User: The target is pyridoxamine 5'-phosphate oxidase from Heliobacterium: MKEAIEFLNAHKTGCFATVENGKPRVRPWAFMLEDGGKFWFCTANNKDVYRQLKENPHMEFTSWEVFTIFRISGEVKFSQDIEMKKKILEENPGLKSLYGANDPVFEIFYLEHGNISFAGKTYEF
The starting design is a 63-residue minibinder: MSESARTITAILEGARNGNYDEGKSTKQFEKIMKKFKKEGDDTALVLALSAYDQFLEAVKKHQ

Computed backbone of the complex, before any changes:
């Protein structure tokens, strides 16, 4: 599991899948950070990703390097944790130039339970 | 290929070769990211943010 998290931190940009009216939706998206067994992402609350996740919290994210593939899936929860918003922005200078931690449109969400697939192994967490 | 894509490509190629102006390029990235945010183009915004991270990493390697 530690090696899977290290890979994810080195390959944060990938594809993010959601559900809309029983159909798959996918787009390029970015992982933010792992902290205390939670895998954090962000969005803006005026975006399709936000609406789709509020209606159906199931997601999957994948990133890769050549033939090495990371996948994570589960049900997300949204958070208003201002300290985590600050941490995400501090670790992502481009995002910090666009959003403040107190911006009402800036939303963070996480997986606490789900499945990880990495290097031929599967982890339930 | 769009104007933003050409700009980003040129900045990244320069940075990998040690040919960069960090202040100028940061302003160019910020303009592009703000443009995509305003347009609501989430895919382009995510990719611009990723490219900016690549730029910062390349600059760090040359310091």
């Amino acid at each position: 599991m530690k090696e899977a998290i290290e890979f994810l931190n080195a390959h944060k940009t990938g594809c993010f899948a959601t559900v809309e009216n029983g159909k798959p939706r996918v787009r390029p998206w970015a992982f933010m950070l792992e902290d205390g067994g939670k895998f954090w992402f962000c969005t803006a609350n005026n975006k399709d990703v936000y609406r789709q996740l509020k209606e159906n919290p199931h997601m999957e994210f994948t990133s890769w390097e050549v033939f090495t593939i990371f996948r994570i899936s589960g049900e997300v929860k949204f958070s208003q944790d201002i300290e985590m918003k600050k941490k995400i922005l501090e670790e992502n200078p481009g995002l910090k130039s666009l959003y403040g931690a107190n911006d009402p449109v800036f939303e963070i969400f996480y997986l606490e339970h789900g499945n990880i697939s990495f290097a031929g192994k599967t982890y339930e967490f | 290929m769009s104007e933003s894509a050409r700009t980003i490509t040129a900045i990244l190629e320069g940075a990998r070769n040690g040919n960069y102006d960090e202040g100028k390029s940061t302003k160019q990235f910020e303009k592009i990211m703000k443009k995509f945010k305003k347009e609501g183009d989430d895919t382009a915004l995510v990719l611009a943010l990723s490219a900016y991270d690549q730029f910062l990493e390349a600059v760090k390697k040359h310091q």
Where do they meet?

Model: The binder's second and third helices cover a largely nonpolar helical patch on the target (Pro93, Gly94, Leu95, Ser97, Leu98), strand residues including Thr13, Pro28 and Trp29, and loop residues Lys47 and Tyr99. All structures and outcomes here are computed predictions, untested by experiment.

User: Should changing the binder's lysine 37 to tyrosine and valine 46 to leucine count as a predicted gain in binding?

Model: No, it is predicted to lose binding. Tyr37 drops lysine's hydrogen bond to the backbone of target Leu98. The larger Leu46 reaches target Thr13 and Ala30, perhaps crowding binder Ser50, which loses its hydrogen bond to Thr13. The starting design remains the incumbent.

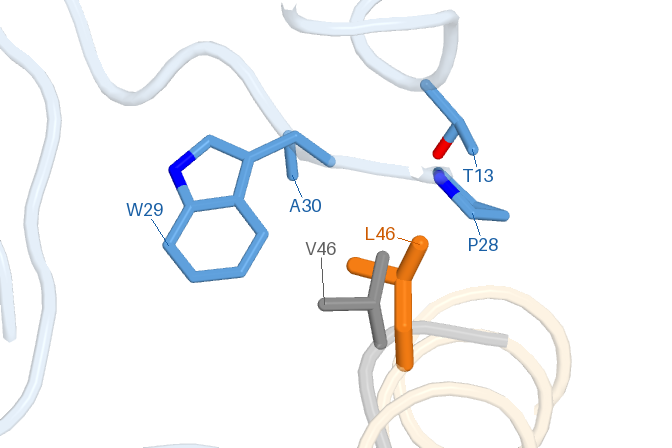
Valine 46 to leucine, with the old side chain gray, the new one orange, and target Thr13, Pro28, Trp29 and Ala30 blue. The close-ups each come from a single predicted structure, whose polar contacts are dashed; some don't hold up in repeat predictions, and the text doesn't count them.

User: True or false: glutamate 30 to glutamine with threonine 43 to aspartate makes a weaker predicted binder.

Model: False, it is predicted to be far stronger, and becomes the incumbent on which candidates are now built. Both positions keep their target partners, Ser97 and Pro28 respectively, while binder Lys37 loses its hydrogen bond. Contacts don't explain the gain, though moving a negative charge toward target Arg27 may help.

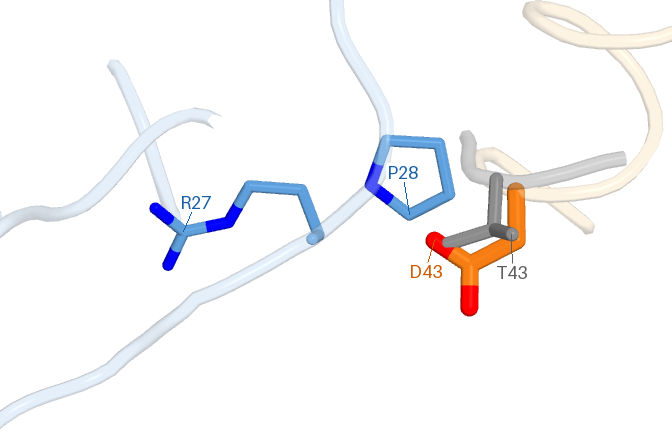
Threonine 43 to aspartate, beside target Arg27 and Pro28.

User: Judge methionine 33 to alanine, aspartate 43 to glutamate and leucine 45 to isoleucine: does modelled binding drop?

Model: Yes, it drops sharply in the model. Ala33 no longer reaches target Gly94, Ile45 only grazes target Leu98, and binder Tyr52 and Leu56 leave target Pro93. Glu43 adds contact with target Arg27, but thinner nonpolar packing seems to outweigh that.

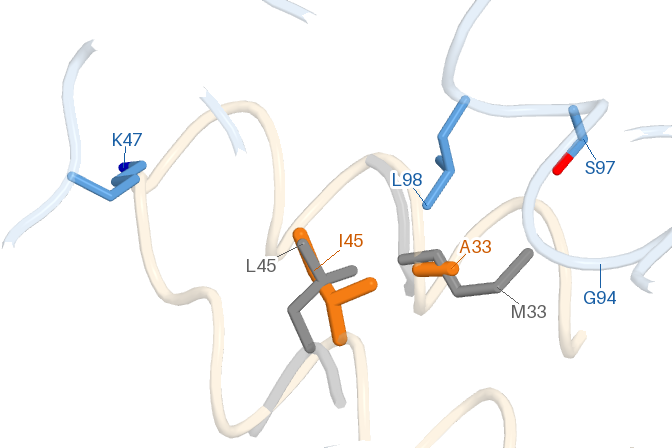
Methionine 33 to alanine and leucine 45 to isoleucine, near target Gly94 and Leu98.

User: Explain briefly how aspartate 43 to proline with valine 46 to alanine changes predicted binding.

Model: It erodes predicted binding severely. Pro43 still rests on target Pro28 but carries no charge, and the small Ala46 hardly reaches target Pro28 and Trp29. Either loss could be responsible.

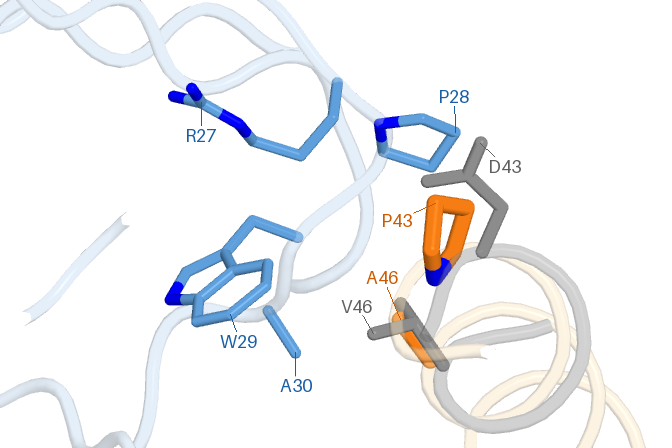
Valine 46 to alanine and aspartate 43 to proline, near target Arg27, Pro28 and Trp29.

User: Do glutamine 30 to isoleucine, phenylalanine 36 to tyrosine and leucine 47 to methionine weaken the computed interaction?

Model: No, the computed interaction is essentially unaffected, so the incumbent stays. Ile30 still meets target Ser97, and position 36 makes no lasting target contact either way. Binder Met47 sits more firmly on target Pro28, without evident benefit.

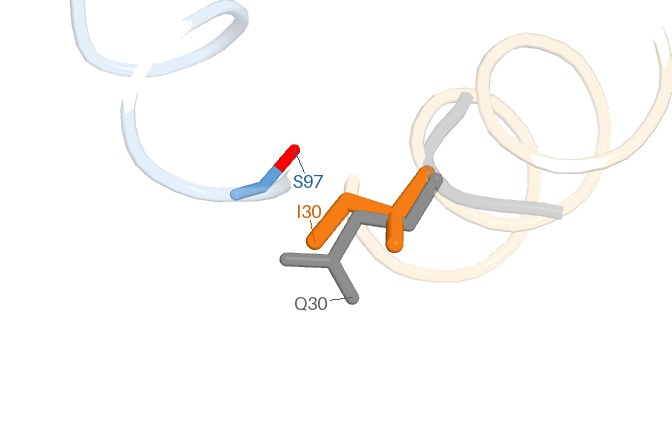
Glutamine 30 to isoleucine, beside target Ser97.

User: What is the net effect of glutamine 30 to isoleucine, lysine 37 to arginine and leucine 49 to arginine?

Model: A large net loss in predicted binding. Arg49 keeps leucine's target neighbours, Gly94, Leu95 and Leu98, but a charge is probably costly in such nonpolar surroundings. Arg37 trades contact with target Tyr99 for a hydrogen bond to Leu98's backbone, and binder Met33 loses touch with Leu98.

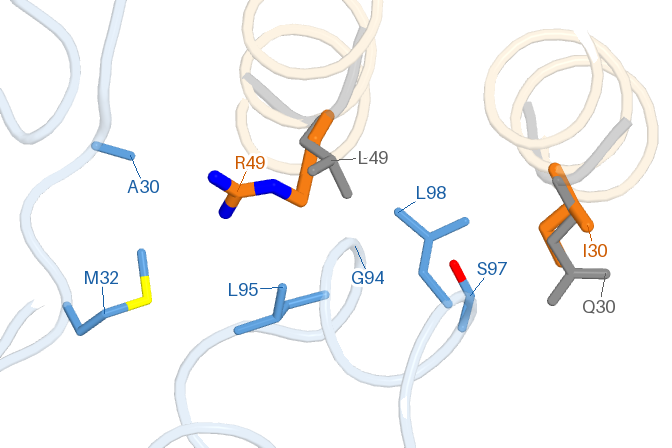
Leucine 49 to arginine and glutamine 30 to isoleucine, near target Gly94, Leu95, Ser97 and Leu98.

User: Should glutamine 30 to isoleucine, methionine 33 to phenylalanine and serine 50 to aspartate be considered a predicted gain?

Model: No, the predicted effect is neutral. Phe33 covers target Gly94 and Leu98 as methionine does, suggesting that another large nonpolar side chain can serve. Ile30 stays on target Ser97, and Asp50 preserves the hydrogen bond to target Thr13.

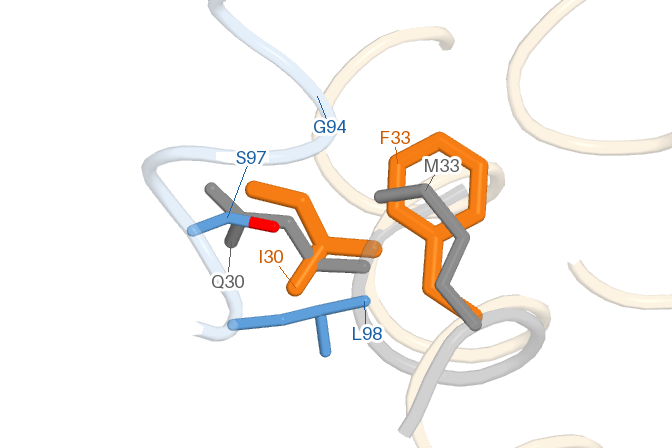
Methionine 33 to phenylalanine and glutamine 30 to isoleucine, near target Gly94, Ser97 and Leu98.

User: True or false: threonine 9 to valine with serine 50 to aspartate weakens predicted binding.

Model: False; predicted binding barely shifts, and neither substitution is kept. Position 9, in the binder's first helix, lies outside the interface. Aspartate, like serine, hydrogen bonds to target Thr13.

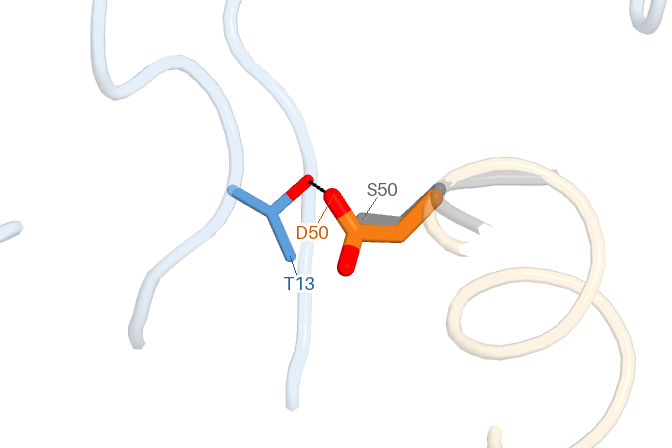
Serine 50 to aspartate, beside target Thr13.

User: Judge lysine 37 to arginine, tyrosine 52 to glutamate and leucine 56 to lysine: is binding expected to drop?

Model: Yes, a steep drop is expected. Glu52 loses target Pro93 and only brushes Gly94, while Lys56 scarcely meets that proline. Charged side chains seem poor replacements for this nonpolar cover, even with Arg37 hydrogen bonding to the backbone of target Leu98.

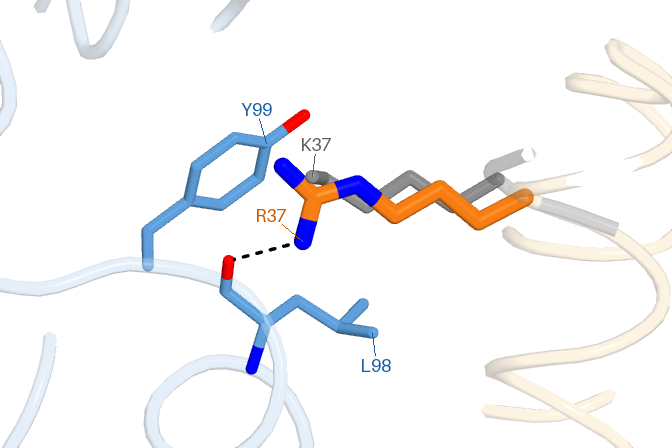
Lysine 37 to arginine, beside target Leu98 and Tyr99.

User: How do methionine 33 to valine, aspartate 42 to tyrosine and leucine 45 to isoleucine change binding?

Model: They greatly erode predicted binding. Tyr42 cannot form aspartate's salt bridge with target Lys47, and the shorter Val33 misses target Gly94. Ile45 keeps target Leu98, but contacts with target Pro93 and Tyr99 vanish elsewhere, so the cost may be shared.

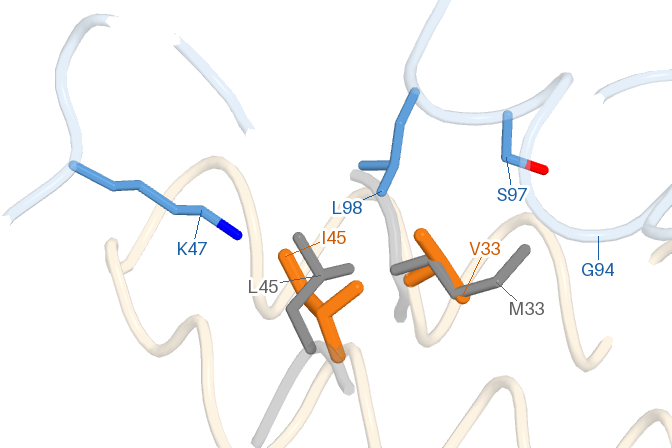
Methionine 33 to valine and leucine 45 to isoleucine, near target Lys47, Gly94 and Leu98.

User: Does threonine 9 to valine with asparagine 17 to lysine weaken the modelled interaction?

Model: No, the modelled interaction is practically unchanged. Neither first-helix position engages the target, and a new contact between binder Lys34 and target Leu98 brings no clear advantage.

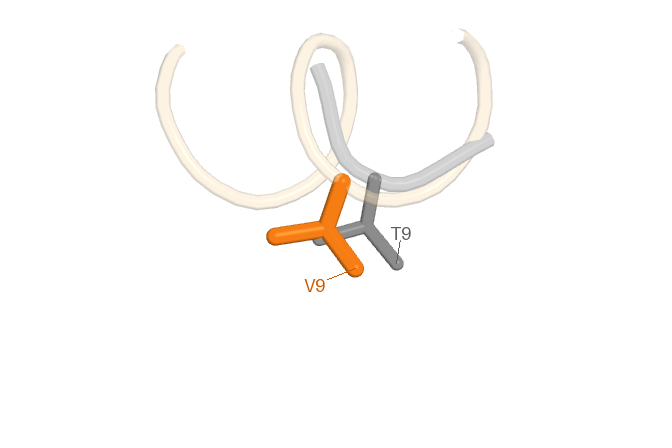
Threonine 9 to valine, with no target residue close enough to draw.

User: What is the net effect of glutamine 30 to phenylalanine with lysine 34 to threonine?

Model: A net loss in predicted binding. Phe30 still lies against target Ser97. Lysine skims both Ser97 and Leu98 of the target, whereas Thr34 skims only Leu98. So small a difference leaves the loss largely unexplained.

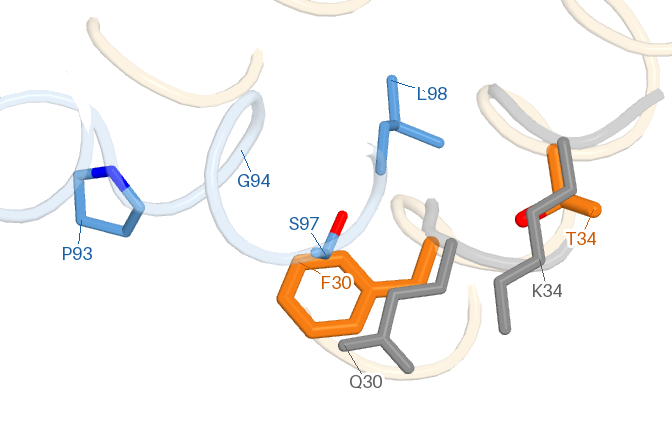
Glutamine 30 to phenylalanine and lysine 34 to threonine, near target Ser97 and Leu98.

User: Should leucine 45 to isoleucine, tyrosine 52 to leucine and leucine 56 to isoleucine count as a predicted gain?

Model: No, this candidate loses heavily in predicted binding. Ile45 keeps only faint contact with target Leu98, as does Leu52 with target Gly94, and positions 52 and 56 both release target Pro93. All three replacements are hydrophobic, so shape and reach apparently matter too.

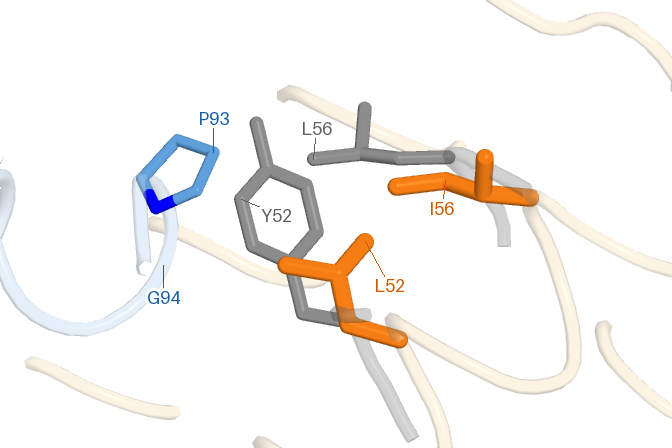
Tyrosine 52 to leucine and leucine 56 to isoleucine, near target Pro93 and Gly94.

User: True or false: threonine 9 to valine, serine 50 to aspartate and alanine 51 to isoleucine make a weaker predicted binder.

Model: False, it is predicted to be stronger, and all three substitutions join the incumbent. The first two are neutral as a pair, which points to Ile51, at least in their company. Yet neither Ile51 nor Val9 steadily touches the target, and Asp50 simply retains the hydrogen bond to target Thr13. The effect may be indirect: binder Lys34 now settles against target Leu98, although that also happens in a neutral candidate.

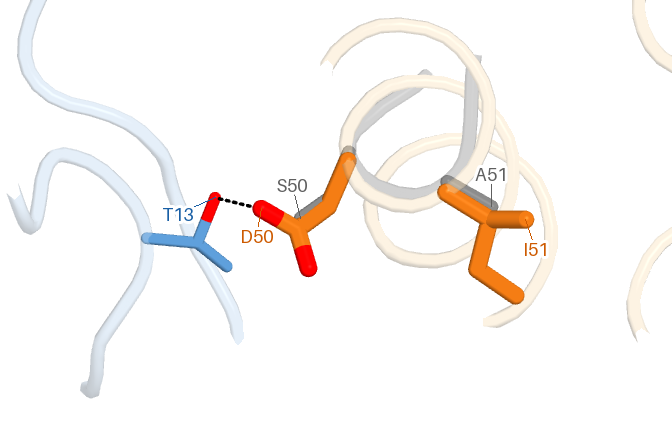
Serine 50 to aspartate and alanine 51 to isoleucine, with target Thr13.

User: Judge leucine 45 to tyrosine, valine 46 to phenylalanine and leucine 49 to asparagine: does computed binding drop?

Model: Yes, computed binding drops greatly. The incumbent's side chains cover target Leu98, Pro28, Trp29, Gly94 and Leu95, but this candidate cannot be placed reliably, so its contacts are unknown. Two bulky rings and a polar amide may spoil the nonpolar fit.

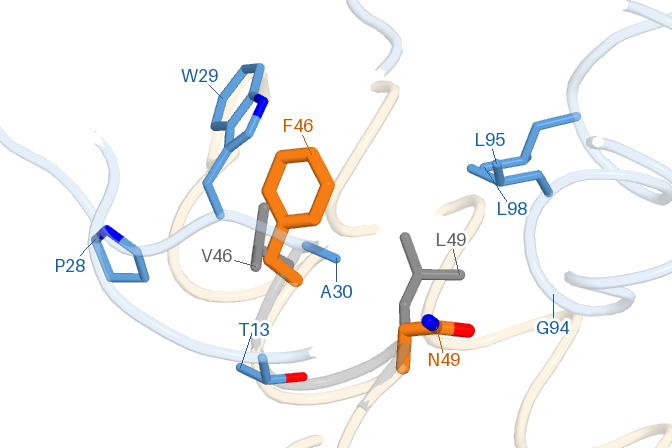
Valine 46 to phenylalanine and leucine 49 to asparagine, with target Pro28, Trp29, Gly94 and Leu95.

User: Explain briefly how lysine 34 to alanine with leucine 47 to asparagine changes binding.

Model: It erodes predicted binding. Ala34 retains little of lysine's contact with target Leu98, and binder Asn47 gives up a light touch on target Pro28. These peripheral contacts may contribute, though their effects cannot be separated.

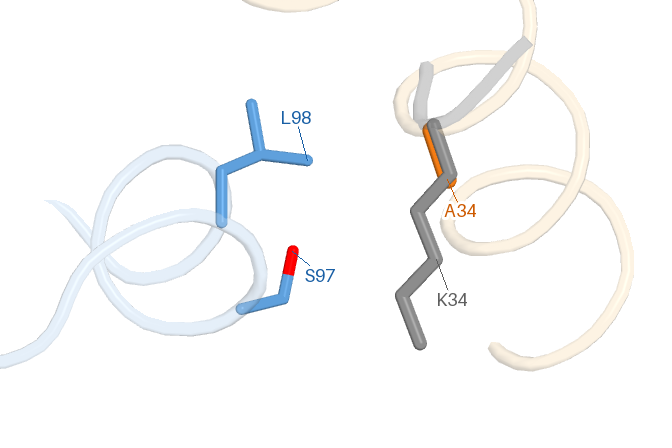
Lysine 34 to alanine, beside target Ser97 and Leu98.

User: Does aspartate 42 to glutamate with leucine 45 to methionine weaken the predicted interaction?

Model: Yes, it weakens the predicted interaction severely. Glu42 touches target Trp29 and Lys47 but loses the salt bridge, suggesting that length matters as well as charge. Met45 stays on target Leu98, while binder Met33 and Lys34 leave it and binder Tyr52 leaves target Pro93.

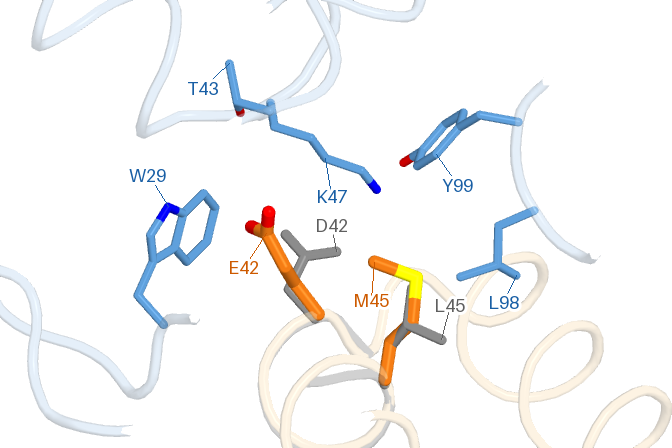
Aspartate 42 to glutamate and leucine 45 to methionine, near target Trp29, Lys47 and Leu98.

User: Which design comes out best?

Model: The one combining threonine 9 to valine, glutamate 30 to glutamine, threonine 43 to aspartate, serine 50 to aspartate and alanine 51 to isoleucine. It is predicted to bind far better than the start, with a confidently modelled interface.
Its sequence is: MSESARTIVAILEGARNGNYDEGKSTKQFQKIMKKFKKEGDDDALVLALDIYDQFLEAVKKHQ

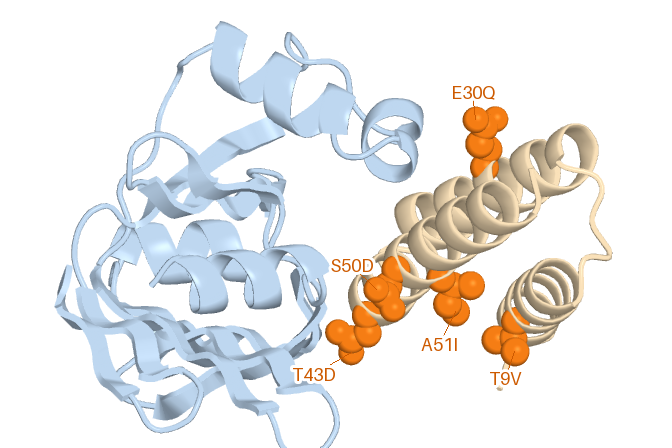
The final complex, with the target pale blue, the binder pale orange and side chains that differ from the start as orange spheres.

User: What does this target want from a binder?

Model: The predictions favor closely fitted nonpolar cover. Binder Met33, Leu45 and Leu49 lie over target Gly94, Leu95 and Leu98, with phenylalanine apparently tolerated at 33. Binder Val46 sits on target Pro28 and Trp29, and binder Tyr52 and Leu56 on target Pro93.

Around that core, they favor Asp42 for the salt bridge to target Lys47, serine or aspartate at 50 for the hydrogen bond to target Thr13, and long lysines at 34 and 37 against target Leu98. The predicted gains come from outside the core: binder Gln30 and Asp43 together, and Ile51 alongside Val9 and Asp50.

They disfavor shrinking, charging or reshaping most core side chains, and giving up the salt bridge. Adding a hydrogen bond to the backbone of target Leu98 rescues none of the candidates that do so. Because substitutions come in groups, these preferences for individual positions remain inferences.